# Reshaping a minibinder against a SnoaL-like domain

The surface covered by the binder is a stretch of β-sheet on a SnoaL-like domain-containing protein from unclassified Betaproteobacteria, together with neighboring loops and part of a helix. All structures and binding effects described here come from computational prediction, not laboratory measurement.

Target sequence: MPGTPDRERIHSLVHRYFELHSRRDWPGLSDMFTPDVTLIHPVYPKSTGRDAVGRFFTDYIPSRFPKYYEYAPNVIVEENQAAAEWIFEVTRLDGQPATLTGITLLEFEGKRIKSIKIFTEPMQLGSPTI

Starting minibinder, 84 residues: MSLSEFKKKLKELKKKSKDPDLSPKEEFEVLKEVAKVYLEARKALLYGDFDDDYEEEDELYKISRKLFKIGKDFLRRVSKKQKQ

Folding the sequences together gives this model.
């Protein structure tokens, strides 16, 4: 059963990714990335490297949602890859609560994330500023 | 990718996502393909030239929404199976 311990480890890393994002632990989150990590998003420009990908988490998301919490109720793992359905409970800039959902595909190189692909409906993201 | 190619991919992926005989590796590959085609559709909607064919743009938007739903429903089903 060579996949079970590795599968459980990848599951844990996926949940850690969402936990660190929700706690705004940017150094911890960045440490989960490979130096050449990539991020693909339906709206945010394709980004490469810890700094560029990090700005999605440190700048783009917080600029739209001053309060948020994200978790993944459904995760599947296959070898060094995972797919997570996430729930994103947010407060928008106008103070209104919202619940967003989407899927993130993660590819791991060892214990570090090499690739992040996010798909969610852009309408849920709202305007970036008032 | 053309609108007809997106329509073909949607039909194929919808059928594959309902196939009960997929292996775990095949299930993950279906989800990856759904995500790939979805992101391609979003790129086409963002940067594509639809000039005087608003119907084509609307059809592509609807395809992207269907791909998103297929991906979510499929992931939920497979996740449930992995826990068993």
């Amino acid at each position: 059963m060579p996949g079970t311990p590795d599968r459980e480890r990848i599951h844990s890393l996926v949940h850690r990714y969402f936990e660190l994002h929700s706690r705004r632990d940017w150094p911890g989150l960045s440490d989960m990335f490979t130096p050449d990590v990539t991020l693909i998003h339906p709206v945010y420009p394709k980004s490469t490297g810890r700094d560029a990908v990090g700005r999605f988490f440190t700048d783009y998301i917080p600029s739209r949602f001053p309060k948020y919490y994200e978790y993944a109720p459904n995760v599947i793992v296959e070898e060094n890859q995972a797919a997570a359905e996430w729930i994103f409970e947010v407060t928008r800039l106008d103070g209104q609560p919202a619940t967003l959902t989407g899927i993130t595909l993660l590819e791991f190189e060892g214990k570090r994330i090499k690739s992040i692909k996010i798909f969610t409906e852009p309408m849920q993201l709202g305007s970036p500023t008032i | 990718m053309s609108l007809s190619e997106f329509k073909k991919k949607l039909k194929e992926l919808k059928k594959k996502s309902k196939d009960p005989d997929l292996s775990p590796k095949e299930e993950f590959e279906v989800l990856k393909e759904v995500a790939k085609v979805y992101l391609e559709a979003r790129k086409a909607l963002l940067y594509g030239d639809f000039d005087d064919d608003y119907e084509e743009e609307d059809e592509l938007y609807k395809i992207s929404r269907k791909l998103f739903k297929i991906g979510k429903d499929f992931l939920r089903r497979v996740s449930k199976k992995q826990k068993q």

The binder laid its second and third helices across target strands carrying I76, A83, I103 and F119. Around these nonpolar residues lay the target's charged R7, E78, E85 and E121. Each trial altered the best design so far and was judged against it.

## The I76 patch and the adjoining sheet

Taken on its own, Q82V, near the end of the binder's third helix, appeared to disfavor predicted binding. The glutamine had lain against target R7 and I76, hydrogen bonding to R7 and the backbone of V77. Valine only grazed target M1. Short and nonpolar, it probably could neither reach nor satisfy those polar partners.

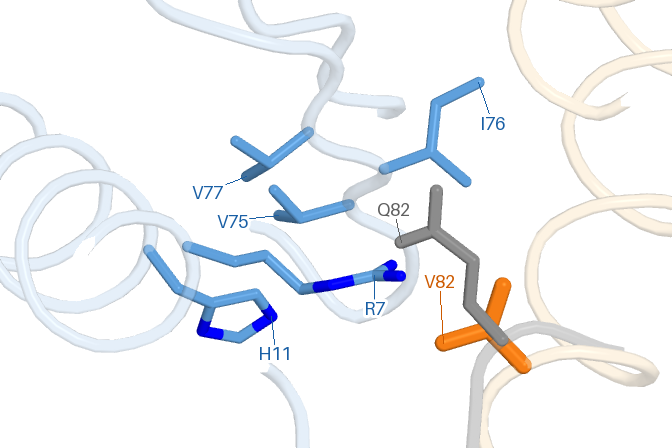
Q82V near target R7, I76 and V77, with the old side chain in gray, the new one in orange and target residues in blue. Only one of the repeated predictions is pictured each time, with dashes for its possible hydrogen bonds; a bond that most other predictions lack is treated as absent in the text.

The F28Q variant's modelled engagement with the target faded sharply. In the binder's second helix, F28 had covered target I76, E78, Q81, A82 and A83. Glutamine still met I76, E78 and Q81 but left the alanines, suggesting that a flexible amide was a poor replacement for a broad, nonpolar ring.

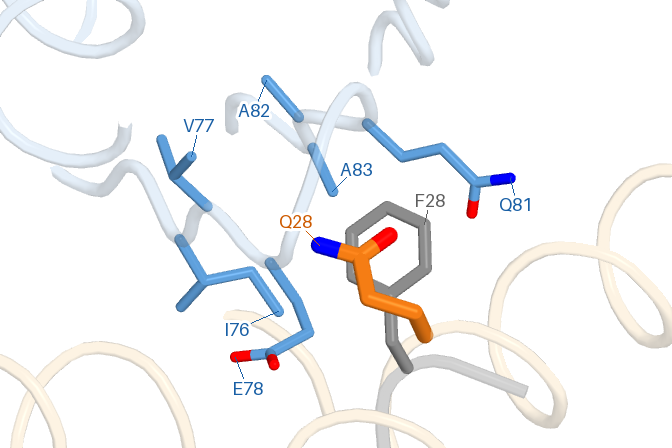
F28Q with target I76, E78, Q81, A82 and A83.

With K72N, in the third helix, predicted affinity fell far below that of the best design so far. Lysine had rested on target T101 and I103, whereas asparagine kept only I103. The hydrocarbon stem of a lysine is useful packing material, and asparagine was probably too short to supply it.

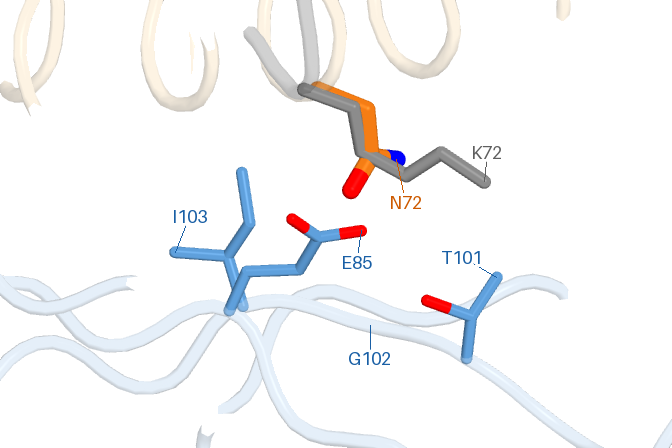
K72N beside target T101 and I103.

S79L, further along that helix, seemed to hurt computed binding badly. Serine had touched target N74 and hydrogen bonded to the V75 backbone. Leucine met N74 and I76 but could not form that bond, while binder L75 left target A83 and binder F68 left target G102. The branched, nonpolar side chain may have disturbed how the helix sat.

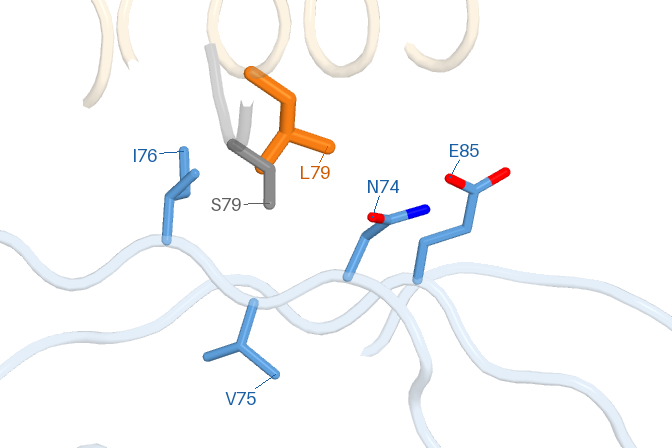
S79L near target N74, V75 and I76.

The Q82S change seemed to hurt in the prediction. Serine held no lasting contact where glutamine had reached target R7, I76 and V77, and the distant salt bridge from binder R65 to target E121 also disappeared. Polarity without length was apparently not enough here.

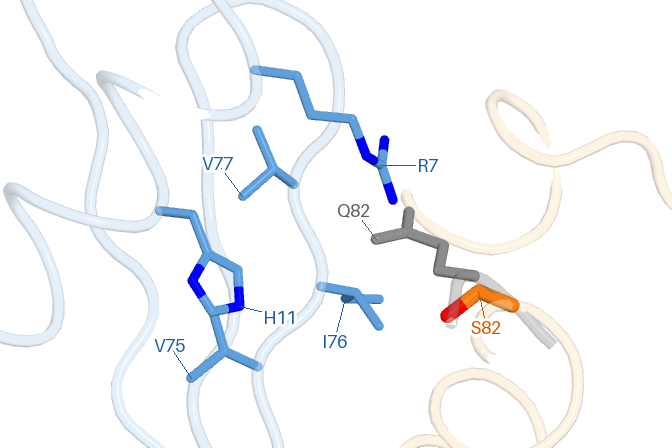
Q82S with target R7, I76 and V77.

By itself, F28V appeared to weaken modelled binding. Valine retained target E78 and Q81 but gave up I76, A82 and A83. It was nonpolar like phenylalanine, yet presumably too small to span the patch. Its penalty was milder than glutamine's, which may mean that polarity carried an additional cost.

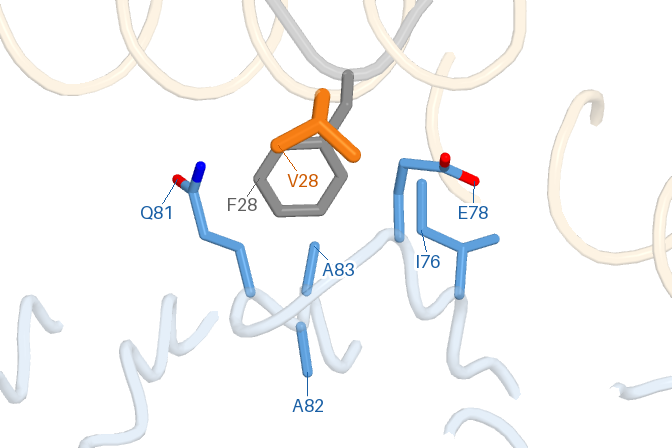
F28V facing target I76, E78, Q81, A82 and A83.

The P24Y variant's predicted hold on the target loosened greatly. Both proline and tyrosine, at the start of the binder's second helix, merely brushed target E78, so the contacts did not explain the result. Proline often suits the first turn of a helix, and its value may have been structural.

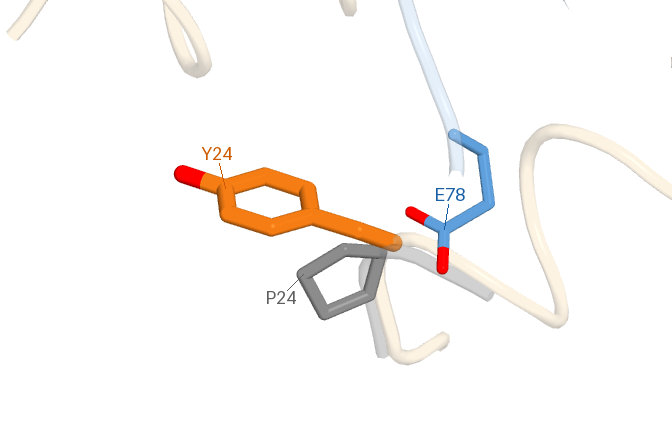
P24Y next to target E78.

## Along the two contact helices

The next trial combined Y38I in the second helix with S79H in the third, and computed affinity was lowered. Y38 had leaned on target F119 and hydrogen bonded to the T120 backbone, while isoleucine found no stable partner. Histidine at 79 preserved serine's contact with target N74 and its bond to the V75 backbone. The lost tyrosine contacts were a plausible cause, but the two substitutions were not tested separately.

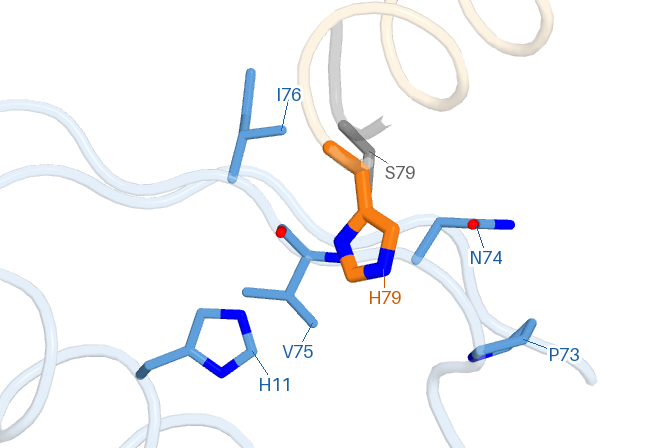
S79H near target N74, V75 and I76.

L75Q, in the third helix, seemed to do major harm to predicted binding. Leucine had nestled among target N74, A83, A84, E85 and I103. Glutamine touched I76 and I103 and hydrogen bonded to the backbones of N74 and A83, while binder S79 lost its contacts. New hydrogen bonds need not be a gain: burying an amide means stripping away its water, and this site probably preferred nonpolar packing.

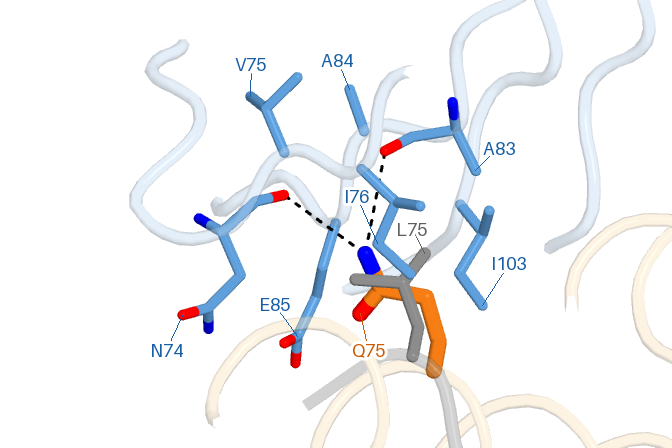
L75Q among target N74, I76, A83 and I103.

The F28H change seemed to hurt severely in the model. Histidine kept target E78, Q81 and A82 but missed I76 and A83, so a smaller, more polar ring apparently could not stand in for phenylalanine. Every replacement tried here lost A83, which pointed to a need for both size and nonpolar character.

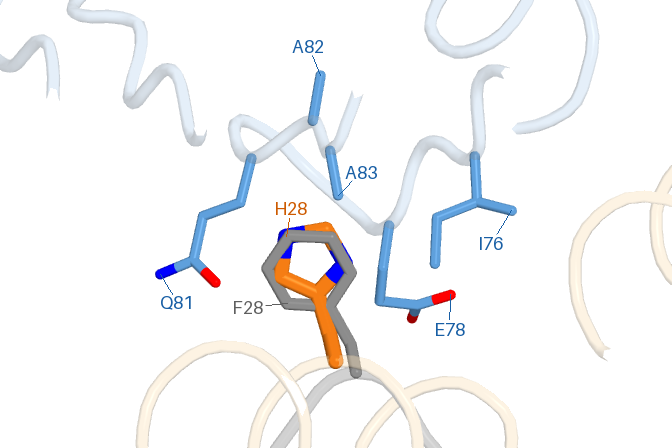
F28H with target I76, E78, Q81, A82 and A83.

On its own, K83F, at the tip of the third helix, appeared to work against predicted binding. Lysine had only skimmed target P73, and phenylalanine settled against target H11. The added contact did not explain the decline, though an aromatic ring may have been poorly suited to so peripheral a position.

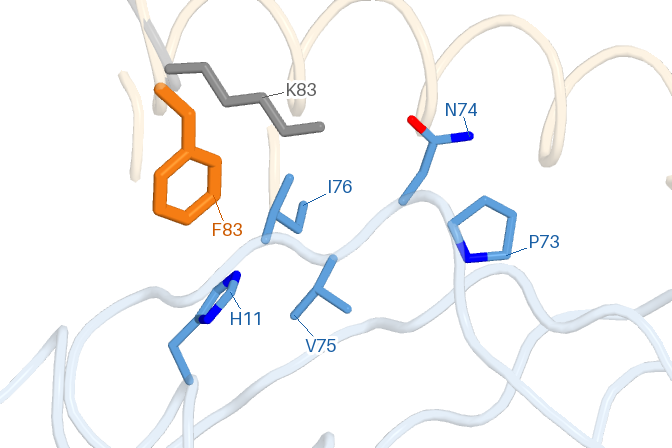
K83F near target H11 and P73.

The K32L variant's computed engagement with the target faded. Lysine, in the second helix, had lain against target Q81 and hydrogen bonded to it. Leucine turned to target L105, and this nonpolar contact apparently did not repay the loss of the polar one.

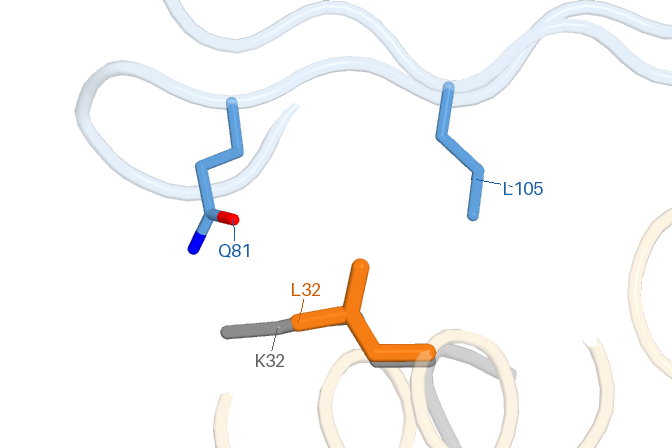
K32L with target Q81 and L105.

With K32M, expected affinity was steeply lowered. Methionine likewise exchanged target Q81 for L105, although it resembles lysine in being long and flexible. Both results suggested that the hydrogen-bonding tip mattered, but the contacts did not show why methionine fared worse than leucine.

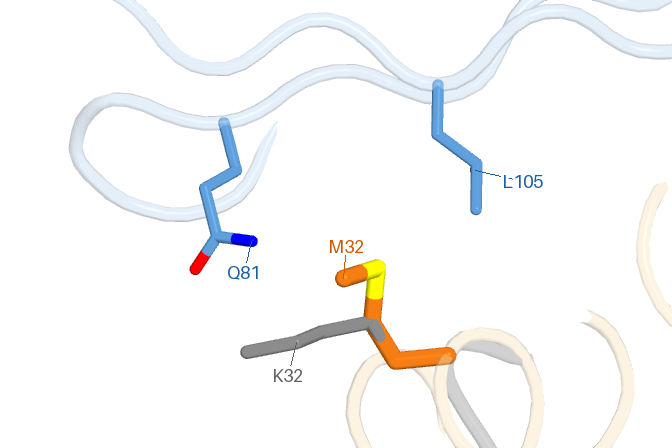
K32M with target Q81 and L105.

L31E and R42P, made together in the second helix, seemed very damaging to predicted binding. L31 had rested on target A83 and L105, and R42 on target P42 and P122. The variant could not be placed reliably on the target, so its contacts were unknown. Glutamate brought charge to a nonpolar spot and proline can break a helix; either or both could have been responsible.

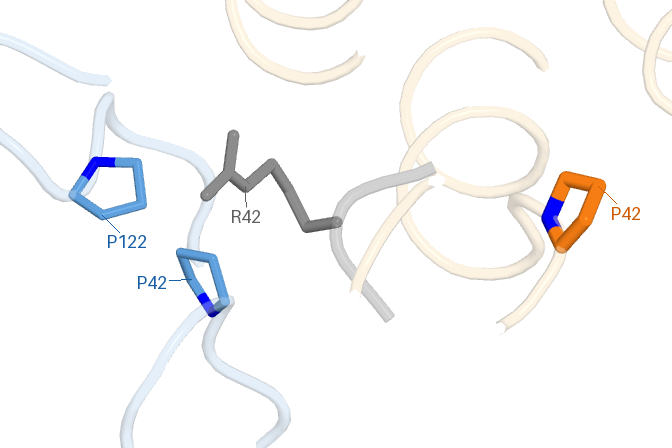
R42P near target P42 and P122, with the variant laid onto the earlier design's pose.

## The rim and the middle of the interface

The Q82R change seemed to help modelled binding, and this variant became the best design so far. Arginine kept glutamine's contact with target I76 and its hydrogen bond to the V77 backbone, and added a salt bridge to E78. It lost the bond to target R7 and placed a like charge nearby, a cost the new pairing apparently outweighed. Binder L75 also shifted from target N74 to I76, but that had happened in many weaker variants and was unlikely to explain the gain.

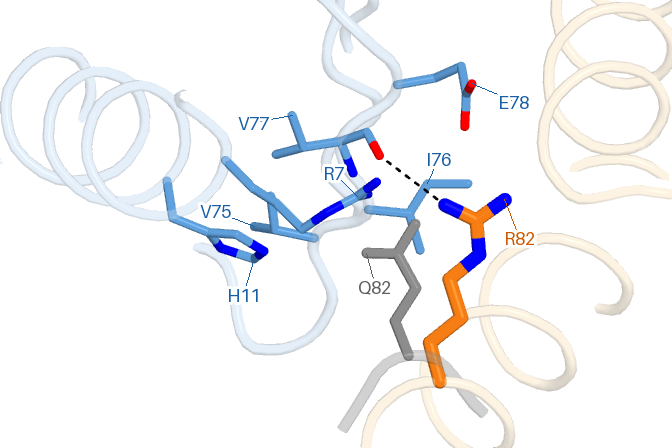
Q82R among target R7, I76, V77 and E78.

Taken alone, L46M, late in the second helix, appeared neutral for predicted binding and was not kept. Leucine had lightly touched target P42 and V43. Methionine rested more firmly on V43, and binder S79 regained its bond to the target V75 backbone. This edge position seemed to accept either nonpolar side chain.

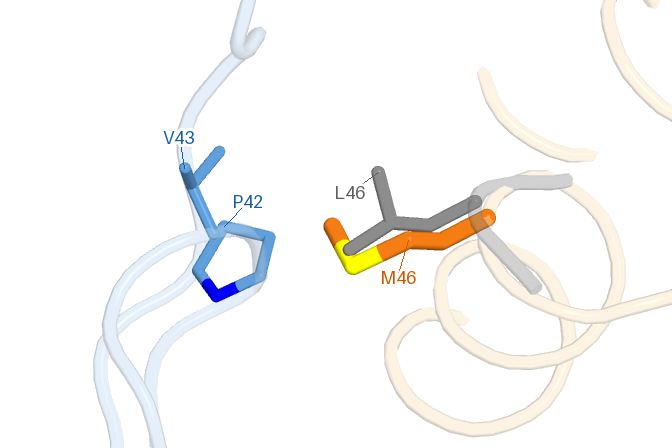
L46M beside target P42 and V43.

The R82H variant's modelled engagement with the target dropped steeply, so arginine stayed. Histidine escaped the like charge of target R7, but it also lost I76, the V77 backbone and the E78 salt bridge. Together with valine and serine, it suggested that this position needed a long side chain with a hydrogen-bond donor at its tip.

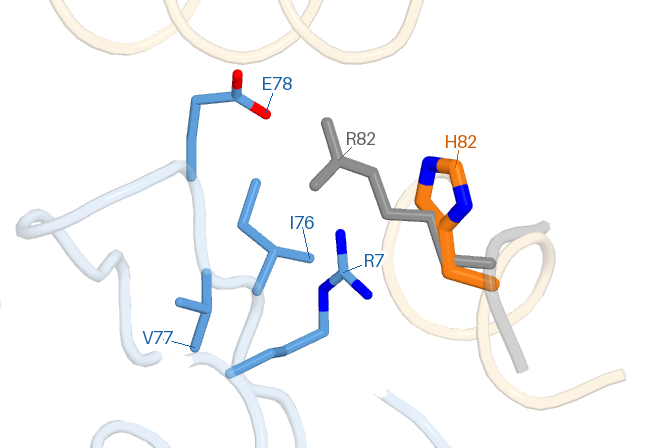
R82H with target R7, I76, V77 and E78.

With L31I, computed affinity was raised, and the substitution was carried forward alongside Q82R. In the best design so far, L31 had packed against target I76. Isoleucine reached both I76 and A83, although the salt bridge from binder R65 to target E121 was lost. Moving the side chain's branch point may have improved the fit while keeping the site nonpolar.

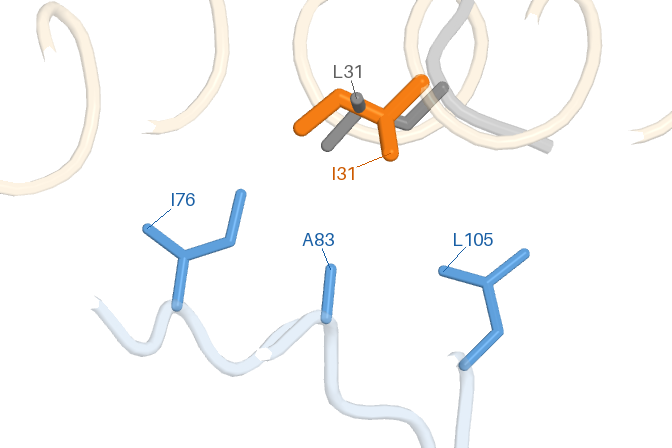
L31I facing target I76, A83 and L105.

Y38H in the second helix and F68L in the third together seemed to help predicted binding, and both were kept. Y38 had touched target F119 and P122 and bonded to the T120 backbone; histidine lay against F119 and T120 and hydrogen bonded to E121. F68 had spread across target T101, G102 and F119 through P122, whereas leucine met I103, T120 and E121.

Binder R42 also gained a salt bridge to target E121, and binder S64 a hydrogen bond to it. The smaller side chains may have let polar partners gather around that glutamate, but neither substitution could be credited alone.

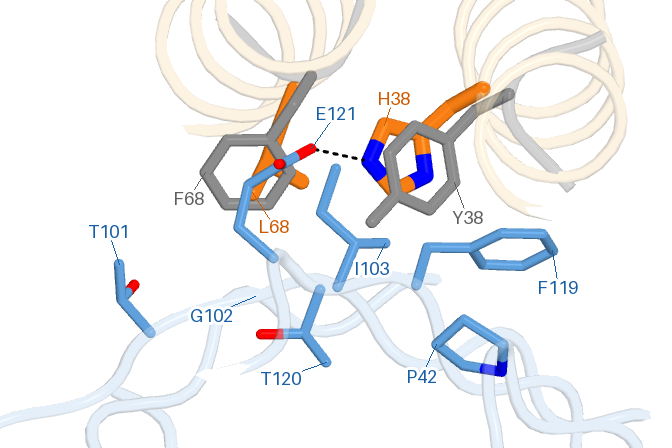
Y38H and F68L near target I103, F119, T120 and E121.

## The assembled interface

The best design overall carried L31I, Y38H, F68L and Q82R. It ranked far above the starting design in predicted binding, and its interface was modelled with confidence. In this final model, binder I31 kept target I76 but not A83, so that explanation for its benefit remained tentative.

Final sequence: MSLSEFKKKLKELKKKSKDPDLSPKEEFEVIKEVAKVHLEARKALLYGDFDDDYEEEDELYKISRKLLKIGKDFLRRVSKKRKQ

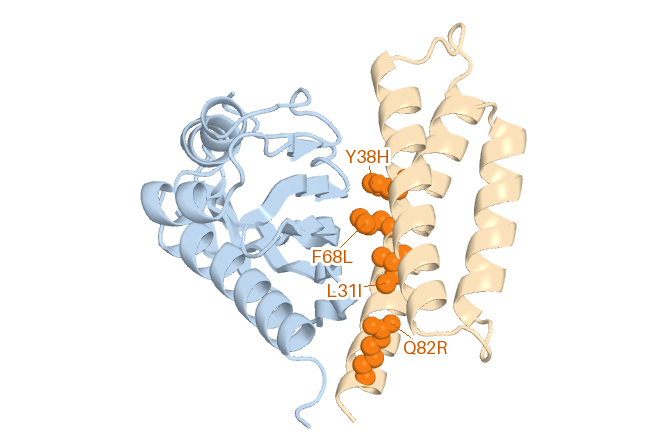
The final complex, with the target in pale blue, the binder in pale orange and side chains that differ from the start as orange spheres.

## What this target wants from a binder

The predictions favored a nonpolar center over target I76, A83 and I103, with a large aromatic ring at binder position 28, isoleucine at 31 and leucine at 75. Around it, they favored long side chains with polar tips: binder K32 bonding to target Q81, K72 lying across T101 and I103, and R82 reaching the V77 backbone and E78. Binder position 79 did best with serine, which could bond to the edge of the target strand. Near target F119 and E121, the favored arrangement was binder H38 and L68 as a pair, with R42 and S64 joining H38 around the glutamate.

The predictions argued against shrinking 28, 72 or 82, making 28 or 75 polar, and placing nonpolar side chains at 32 or 79. They also disfavored aromatic replacements for binder P24 and K83, and the combination of a charge at 31 with proline at 42.